The target is an anti-sigma factor antagonist from Kitasatospora: MIDDEAFTVTVYDSDAGPVLACAGDLDLDTAPQLAAALEHALAARPAVLHIDLNDVDFISSSGLNVLLHARMDSEGAGCALWLTRPSQAATHLLEITGAGKVFTVTAELPAVR

The starting binder is a nanobody (VHH): QVQLVESGGGLVRTGGSLRLSCAASGSDSNILMAKWYRQAPGLQREWIATIYLLDGTEYASSVEGRFTGSRENEETVYLYLNNLEPEDTAVYYCEVLIAGEPESYWGQGTQVTVSS

Predicted structure:
Amino acid sequence: MIDDEAFTVTVYDSDAGPVLACAGDLDLDTAPQLAAALEHALAARPAVLHIDLNDVDFISSSGLNVLLHARMDSEGAGCALWLTRPSQAATHLLEITGAGKVFTVTAELPAVR
Amino acid sequence: QVQLVESGGGLVRTGGSLRLSCAASGSDSNILMAKWYRQAPGLQREWIATIYLLDGTEYASSVEGRFTGSRENEETVYLYLNNLEPEDTAVYYCEVLIAGEPESYWGQGTQVTVSS
């Protein structure tokens, strides 16, 4: 059978705020899982929220749309939204679409507590 | 510096159609995502449609099947309103996320009035 891989979102704290650590492919089938996690995290109205993309090597248009939707929602929640550790492929997607400029993008996570 | 203008509203009879337009202007204003809302007098603003950058639209159940959102180009999105009913009377607004801008932008609103 084809699919033992689960897309996962793990939430934990860092010294610079909560982190949603994503792993797996972000595509049509998995984007709703990230969207739900983002909705829950933003309901707490954190000052900063990090989306860690280190273990995400593929982002489809559906995945990008979830990130953009969260970007608009974060503004309403007073939350700064950061994308951390995107792969080279993910970074390129953000550049060619112009979407990277609407996020704060960094190569590093905040220090672990 | 970016300005957002909604247009296309007006007075129309029940069963009629309108096309609303939301256009960004200013420097190089590329819309990444747009949301349409409406607000009837005395009510809260209601989300009705989302138009995504890379294809796809999403609609509130109250308008699904009757309204269609689309992107004309990088600076302009449309909302087609079909089979209009008096309950659709409202000021319609768009909210857009613009490439290179840290915050979203709202238009001034365009009035739609549906008569019996």

The site is mostly helical, covering target residues from Ser61 to Glu75 and from Leu93 to Val102, with Gly98 in a loop. Numbering is sequential along each chain, not by an antibody scheme. Every structure and binding outcome here is computed, not measured. Each mutant is built on and compared with the incumbent, the best design so far.

Q: Binder Asn30 (CDR1) has no stable contact, and Leu53 (CDR2) rests on target Leu68 and Thr97. What's the predicted verdict on p.Asn30Arg + p.Leu53Ile?

A: Favourable: modelled binding improves, making this the incumbent. Arg30 grazes target Ile96, Thr97 and Gly98, Ile53 grazes target Leu64, Leu68 and Thr97, and binder Lys35 loses target His69. These light contacts don't explain the gain, and neither swap can take sole credit.

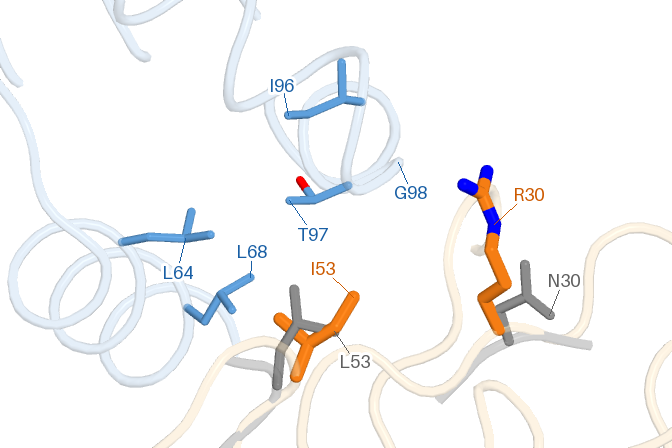
p.Asn30Arg + p.Leu53Ile near target Leu64, Leu68 and Ile96 to Gly98, with old side chains gray, new ones orange and target residues blue. The close-ups each come from a single predicted structure, whose polar contacts are dashed; only those that persist from model to model count as bonds in the text.

Q: Binder Ala99 (CDR3) lies against target Gly98. Hypothetically, would p.Ala99Gln make binding worse or better?

A: Worse, by prediction. Gln99 keeps that contact, while binder Arg30 gains a hydrogen bond to the target's Thr97 backbone and binder Lys35 to target His69. A long polar side chain may sit poorly against this loop.

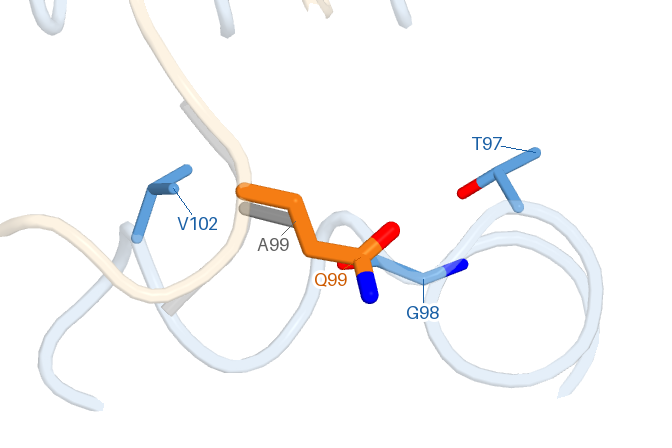
p.Ala99Gln beside target Thr97, Gly98 and Val102.

Q: Binder Asp55 (CDR2) hydrogen-bonds to target Ser61 and, through backbone, Asn65; Glu101 (CDR3) brushes target Val102. Is p.Asp55Tyr + p.Glu101Val a predicted upgrade?

A: No, it's a downgrade. Val101 still brushes Val102, and Tyr55 keeps the Asn65 bond but loses Ser61. That lost polar pairing may be the cost, though the swaps aren't separated.

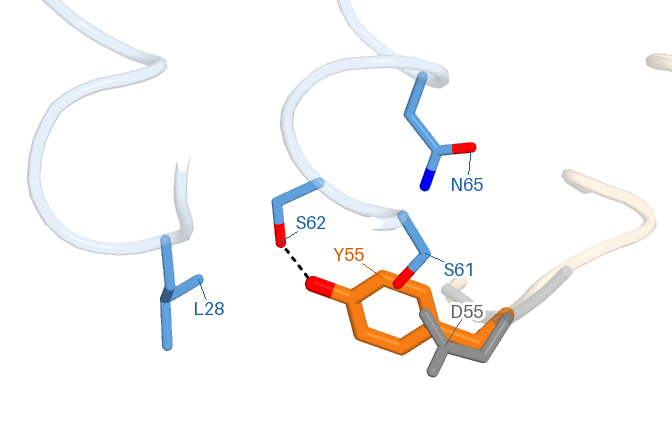
p.Asp55Tyr near target Ser61, Ser62 and Asn65.

Q: Binder Met33 (CDR1) nestles against target Leu68, His69 and Met72, and Leu54 (CDR2) against target Ser61, Leu64 and Thr97. What's the computed verdict on p.Met33Phe + p.Leu54Ile?

A: Strongly unfavourable, and the mutant can't be placed reliably on the target, so its contacts are unknown. A rigid ring or a branch near the backbone could each spoil a close fit.

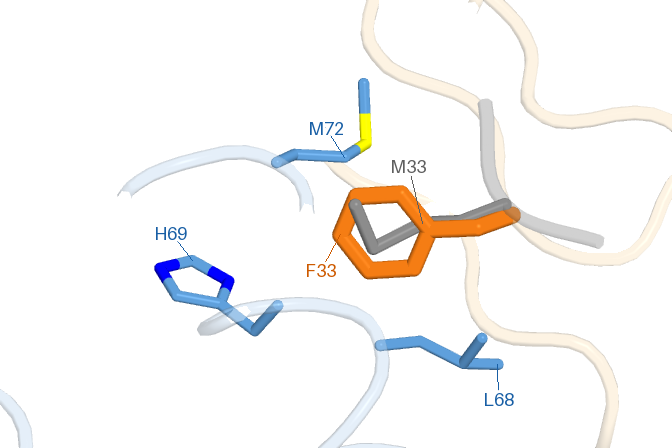
p.Met33Phe with target Leu68, His69 and Met72.

Q: Binder Tyr52 (CDR2) leans on target Asn65 and His69. Would p.Tyr52Phe make modelled binding worse or better?

A: Much better, and it becomes the incumbent. Phe52 keeps the same partners, binder Glu58 gains a hydrogen bond to target His69, and binder Arg30 nears the like-charged target Lys101. The ring probably does the packing, while the hydroxyl may have been costly to bury.

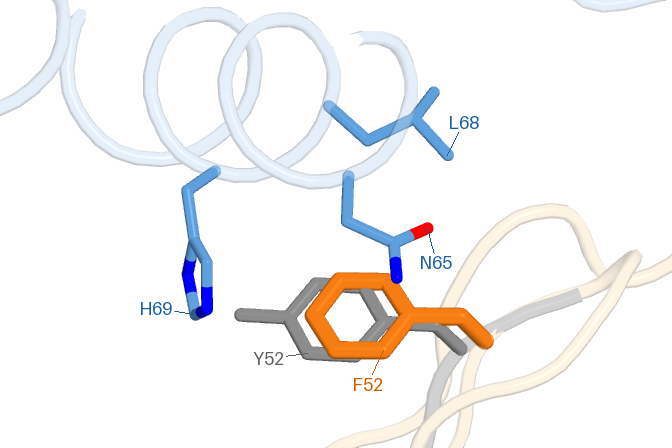
p.Tyr52Phe against target Asn65, Leu68 and His69.

Q: In this incumbent, binder Ala99 still meets target Gly98. Is p.Ala99Gln a predicted upgrade here?

A: No, it's a steep downgrade. Gln99 stays on Gly98, while binder Arg30 leaves target Lys101 and again bonds to the target's Thr97 backbone. Losing in both backgrounds suggests this position prefers a small side chain.

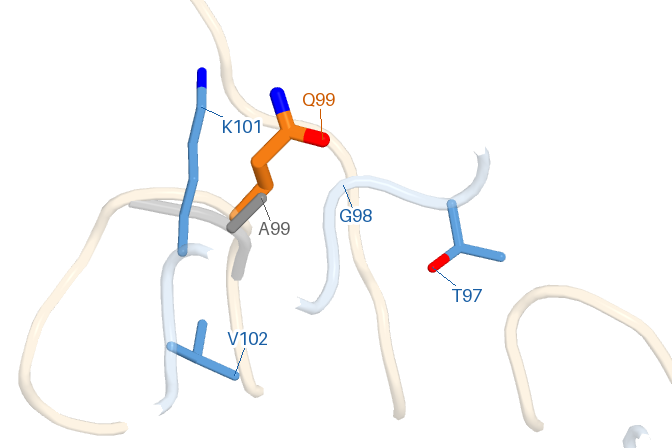
p.Ala99Gln amid target Thr97, Gly98, Lys101 and Val102.

Q: Binder Lys35 (CDR1) lies along target Met72. What's the predicted verdict on p.Lys35Met?

A: Unfavourable, with weaker modelled binding. Met35 still touches Met72 and binder Ser104 joins it, but binder Glu95 loses Met72 and binder Leu97 loses target Arg71. Lysine's charge may help near target Asp73, its salt-bridge partner in the starting design.

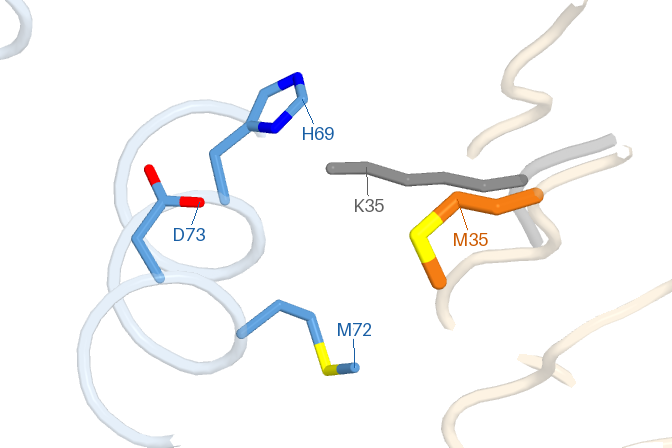
p.Lys35Met near target His69, Met72 and Asp73.

Q: Binder Glu95 (CDR3) also presses on target Met72. Hypothetically, would p.Glu95Leu make binding worse or better?

A: Better, by prediction, and it takes over as incumbent. Leu95 has the same partner, so the likely gain is chemical: a greasy side chain of similar size suits methionine better than a carboxylate does.

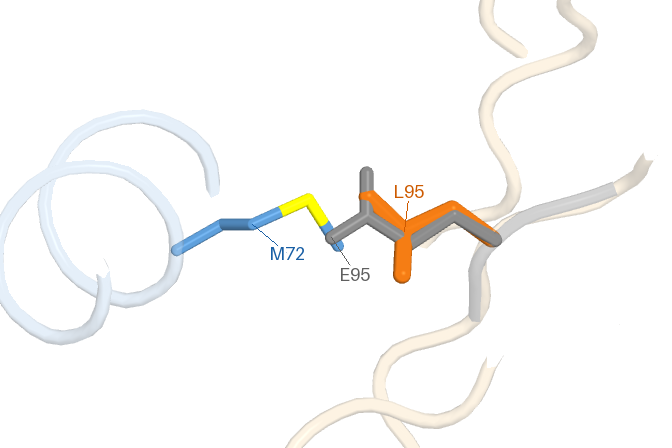
p.Glu95Leu against target Met72.

Q: Binder Leu54 sits on target Ser61, Leu64 and Thr97, and Ser104 (CDR3) hydrogen-bonds to target Glu75. Is p.Leu54Trp + p.Ser104Glu a predicted upgrade?

A: No, it's a large downgrade. Trp54 keeps leucine's partners, and Glu104 forms a salt bridge with target Arg71 but abuts the negative Glu75. Binder Asp28 loses its salt bridge to target Lys101, and binder Asp55 its bond to Ser61. Bulk, repulsion or both could be responsible.

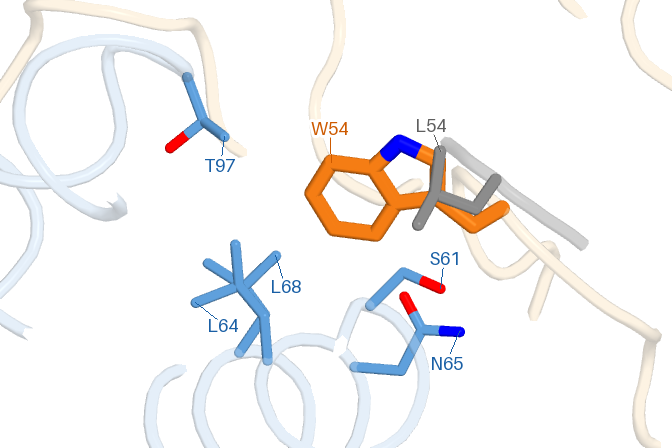
p.Leu54Trp near target Ser61, Leu64 and Thr97, with the old binder laid onto the new pose.

Q: Binder Leu97 (CDR3) is tucked against target Arg71 and Val102. What's the computed verdict on p.Leu97Thr?

A: Very unfavourable, with much weaker predicted binding. Thr97 only skims target Met72 and Val102. It is probably too short and polar to fill leucine's space.

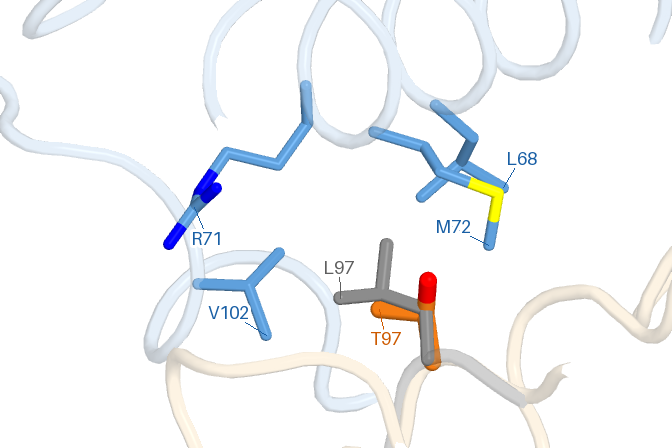
p.Leu97Thr among target Leu68, Arg71, Met72 and Val102.

Q: Binder Leu95 rests on target Met72. Would p.Leu95Trp make modelled binding worse or better?

A: Far worse. Trp95 still meets Met72, but binder Asp28 loses its salt bridge to target Lys101, and binder Glu58 no longer packs against target His69. The large ring may nudge the binder out of position, so greasiness alone seems insufficient.

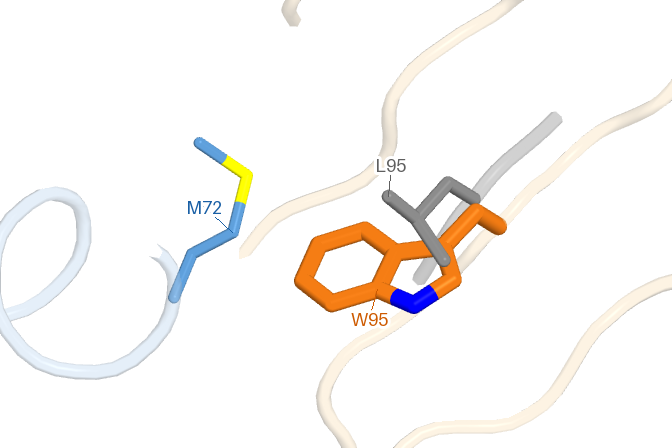
p.Leu95Trp beside target Met72.

Q: Binder Pro102 (CDR3) makes a backbone hydrogen bond to target Arg71. Is p.Pro102Glu a predicted upgrade?

A: No, it's a sideways move, and the incumbent stays. Glu102 keeps the bond and adds no salt bridge. A backbone contact plausibly cares little about the side chain.

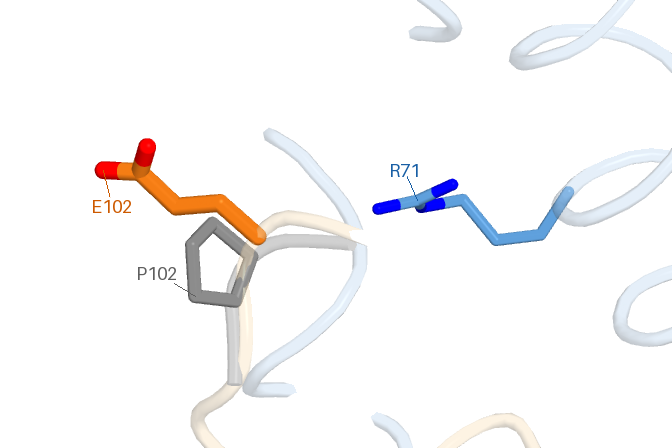
p.Pro102Glu next to target Arg71.

Q: Binder Leu54 covers target Ser61, Leu64 and Thr97, while Gly100 (CDR3) just reaches target Lys101. What's the predicted verdict on p.Leu54Gly + p.Gly100Asp?

A: Sharply unfavourable. Gly54 has no lasting contact, and Asp100 bonds backbone to backbone with target Gly98. Binder Asp28 loses target Lys101, and binder Leu32 loses target Val102. Removing leucine's packing is a likely cost, though Asp100 may share the blame.

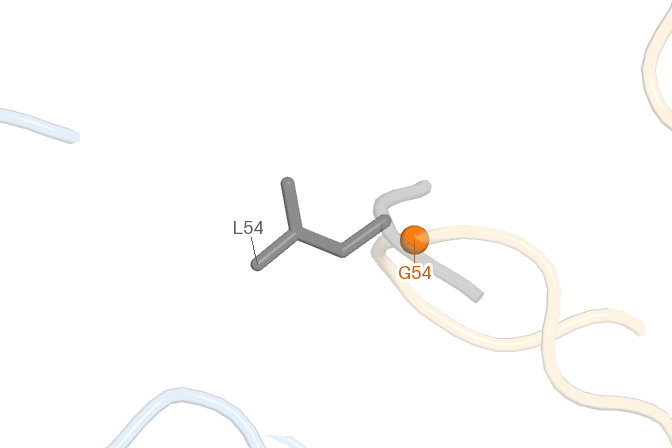
p.Leu54Gly, with the old binder laid onto the new pose and no target residue close enough to draw.

Q: Binder Leu95 touches target Met72, and Ser104 hydrogen-bonds to target Glu75. Hypothetically, would p.Leu95Arg + p.Ser104Gly make binding worse or better?

A: Worse, as modelled. Arg95 stays on Met72 and forms a salt bridge with Glu75, while Gly104 keeps only the backbone bond. The bridge may not repay putting charge beside methionine, losing serine's hydroxyl, or both.

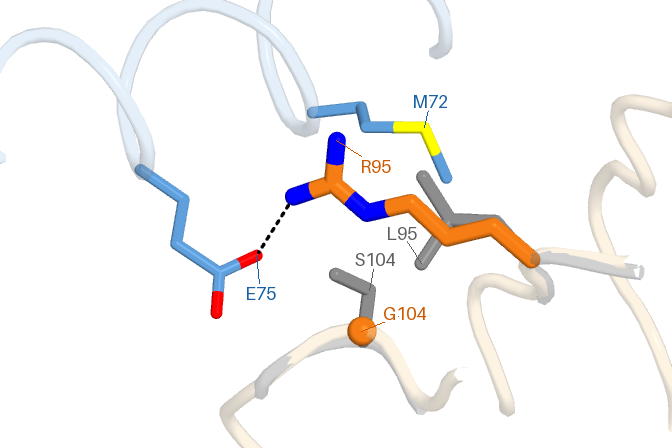
p.Leu95Arg + p.Ser104Gly with target Met72 and Glu75.

Q: Binder Leu32 (CDR1) fits against target Leu68, Ala99 and Val102, and Phe52 against target Asn65 and His69. Is p.Leu32Tyr + p.Phe52Asn a predicted upgrade?

A: No, it's a downgrade. Tyr32 trades Leu68 for packing and a hydrogen bond at target Gly98. Asn52 bonds to Asn65 but leaves His69, and binder Asp55 loses its hydrogen bonds. The new polar contacts seem a poor exchange, though neither swap is tested alone.

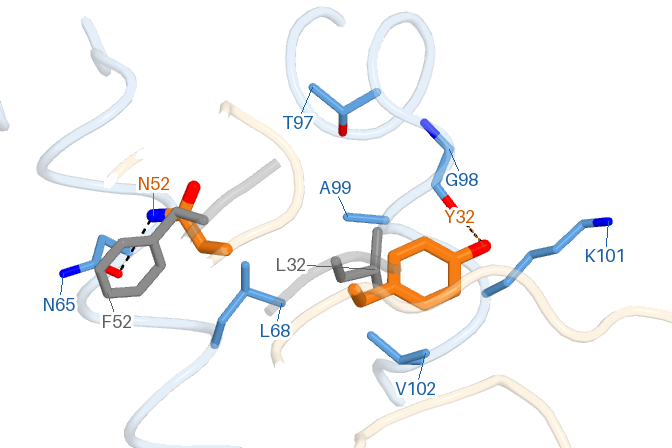
p.Leu32Tyr + p.Phe52Asn near target Asn65, Leu68, Gly98, Ala99 and Val102.

Q: Binder Arg30 lies near the like-charged target Lys101, and Ile98 (CDR3) grazes target Val102. What's the computed verdict on p.Arg30Lys + p.Ile98Tyr?

A: Unfavourable, with weaker predicted binding. Lys30 lightly touches target Ile96, Thr97 and Gly98, and Tyr98 still grazes Val102. The contacts don't explain the loss.

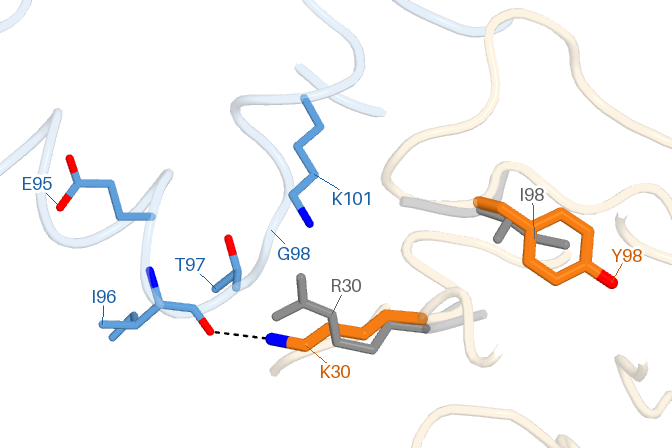
p.Arg30Lys + p.Ile98Tyr near target Ile96, Thr97, Gly98 and Lys101.

The best design overall carries p.Asn30Arg + p.Tyr52Phe + p.Leu53Ile + p.Glu95Leu. It is predicted to bind far better than the start, with a confidently modelled interface.

Its sequence is: QVQLVESGGGLVRTGGSLRLSCAASGSDSRILMAKWYRQAPGLQREWIATIFILDGTEYASSVEGRFTGSRENEETVYLYLNNLEPEDTAVYYCLVLIAGEPESYWGQGTQVTVSS

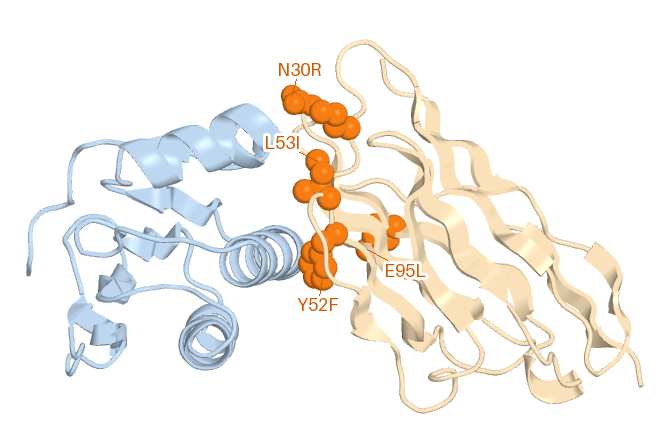
The final complex, target pale blue and binder pale orange, with side chains that differ from the start as orange spheres.

So what does this target want? The predictions favour a well-fitted, mostly nonpolar core. The clearest evidence is for phenylalanine at binder position 52 against target Asn65 and His69, leucine at 95 against target Met72, and leucine at 97 against target Arg71 and Val102. Binder Leu32, Met33 and Leu54 complete the core around target Leu64 and Leu68 and look worth keeping, although they are only changed in pairs.

At the rim, the predictions favour keeping binder Lys35 charged and Ala99 small. The best model also pairs binder Asp28 with target Lys101, Asp55 with Ser61, Glu58 with His69, and Ser104 with Glu75. Binder position 102 tolerates glutamate.

They argue against oversized or charged side chains at binder 95, a hydroxyl on the ring at 52, a short polar residue at 97, and trading close packing for extra hydrogen bonds or salt bridges.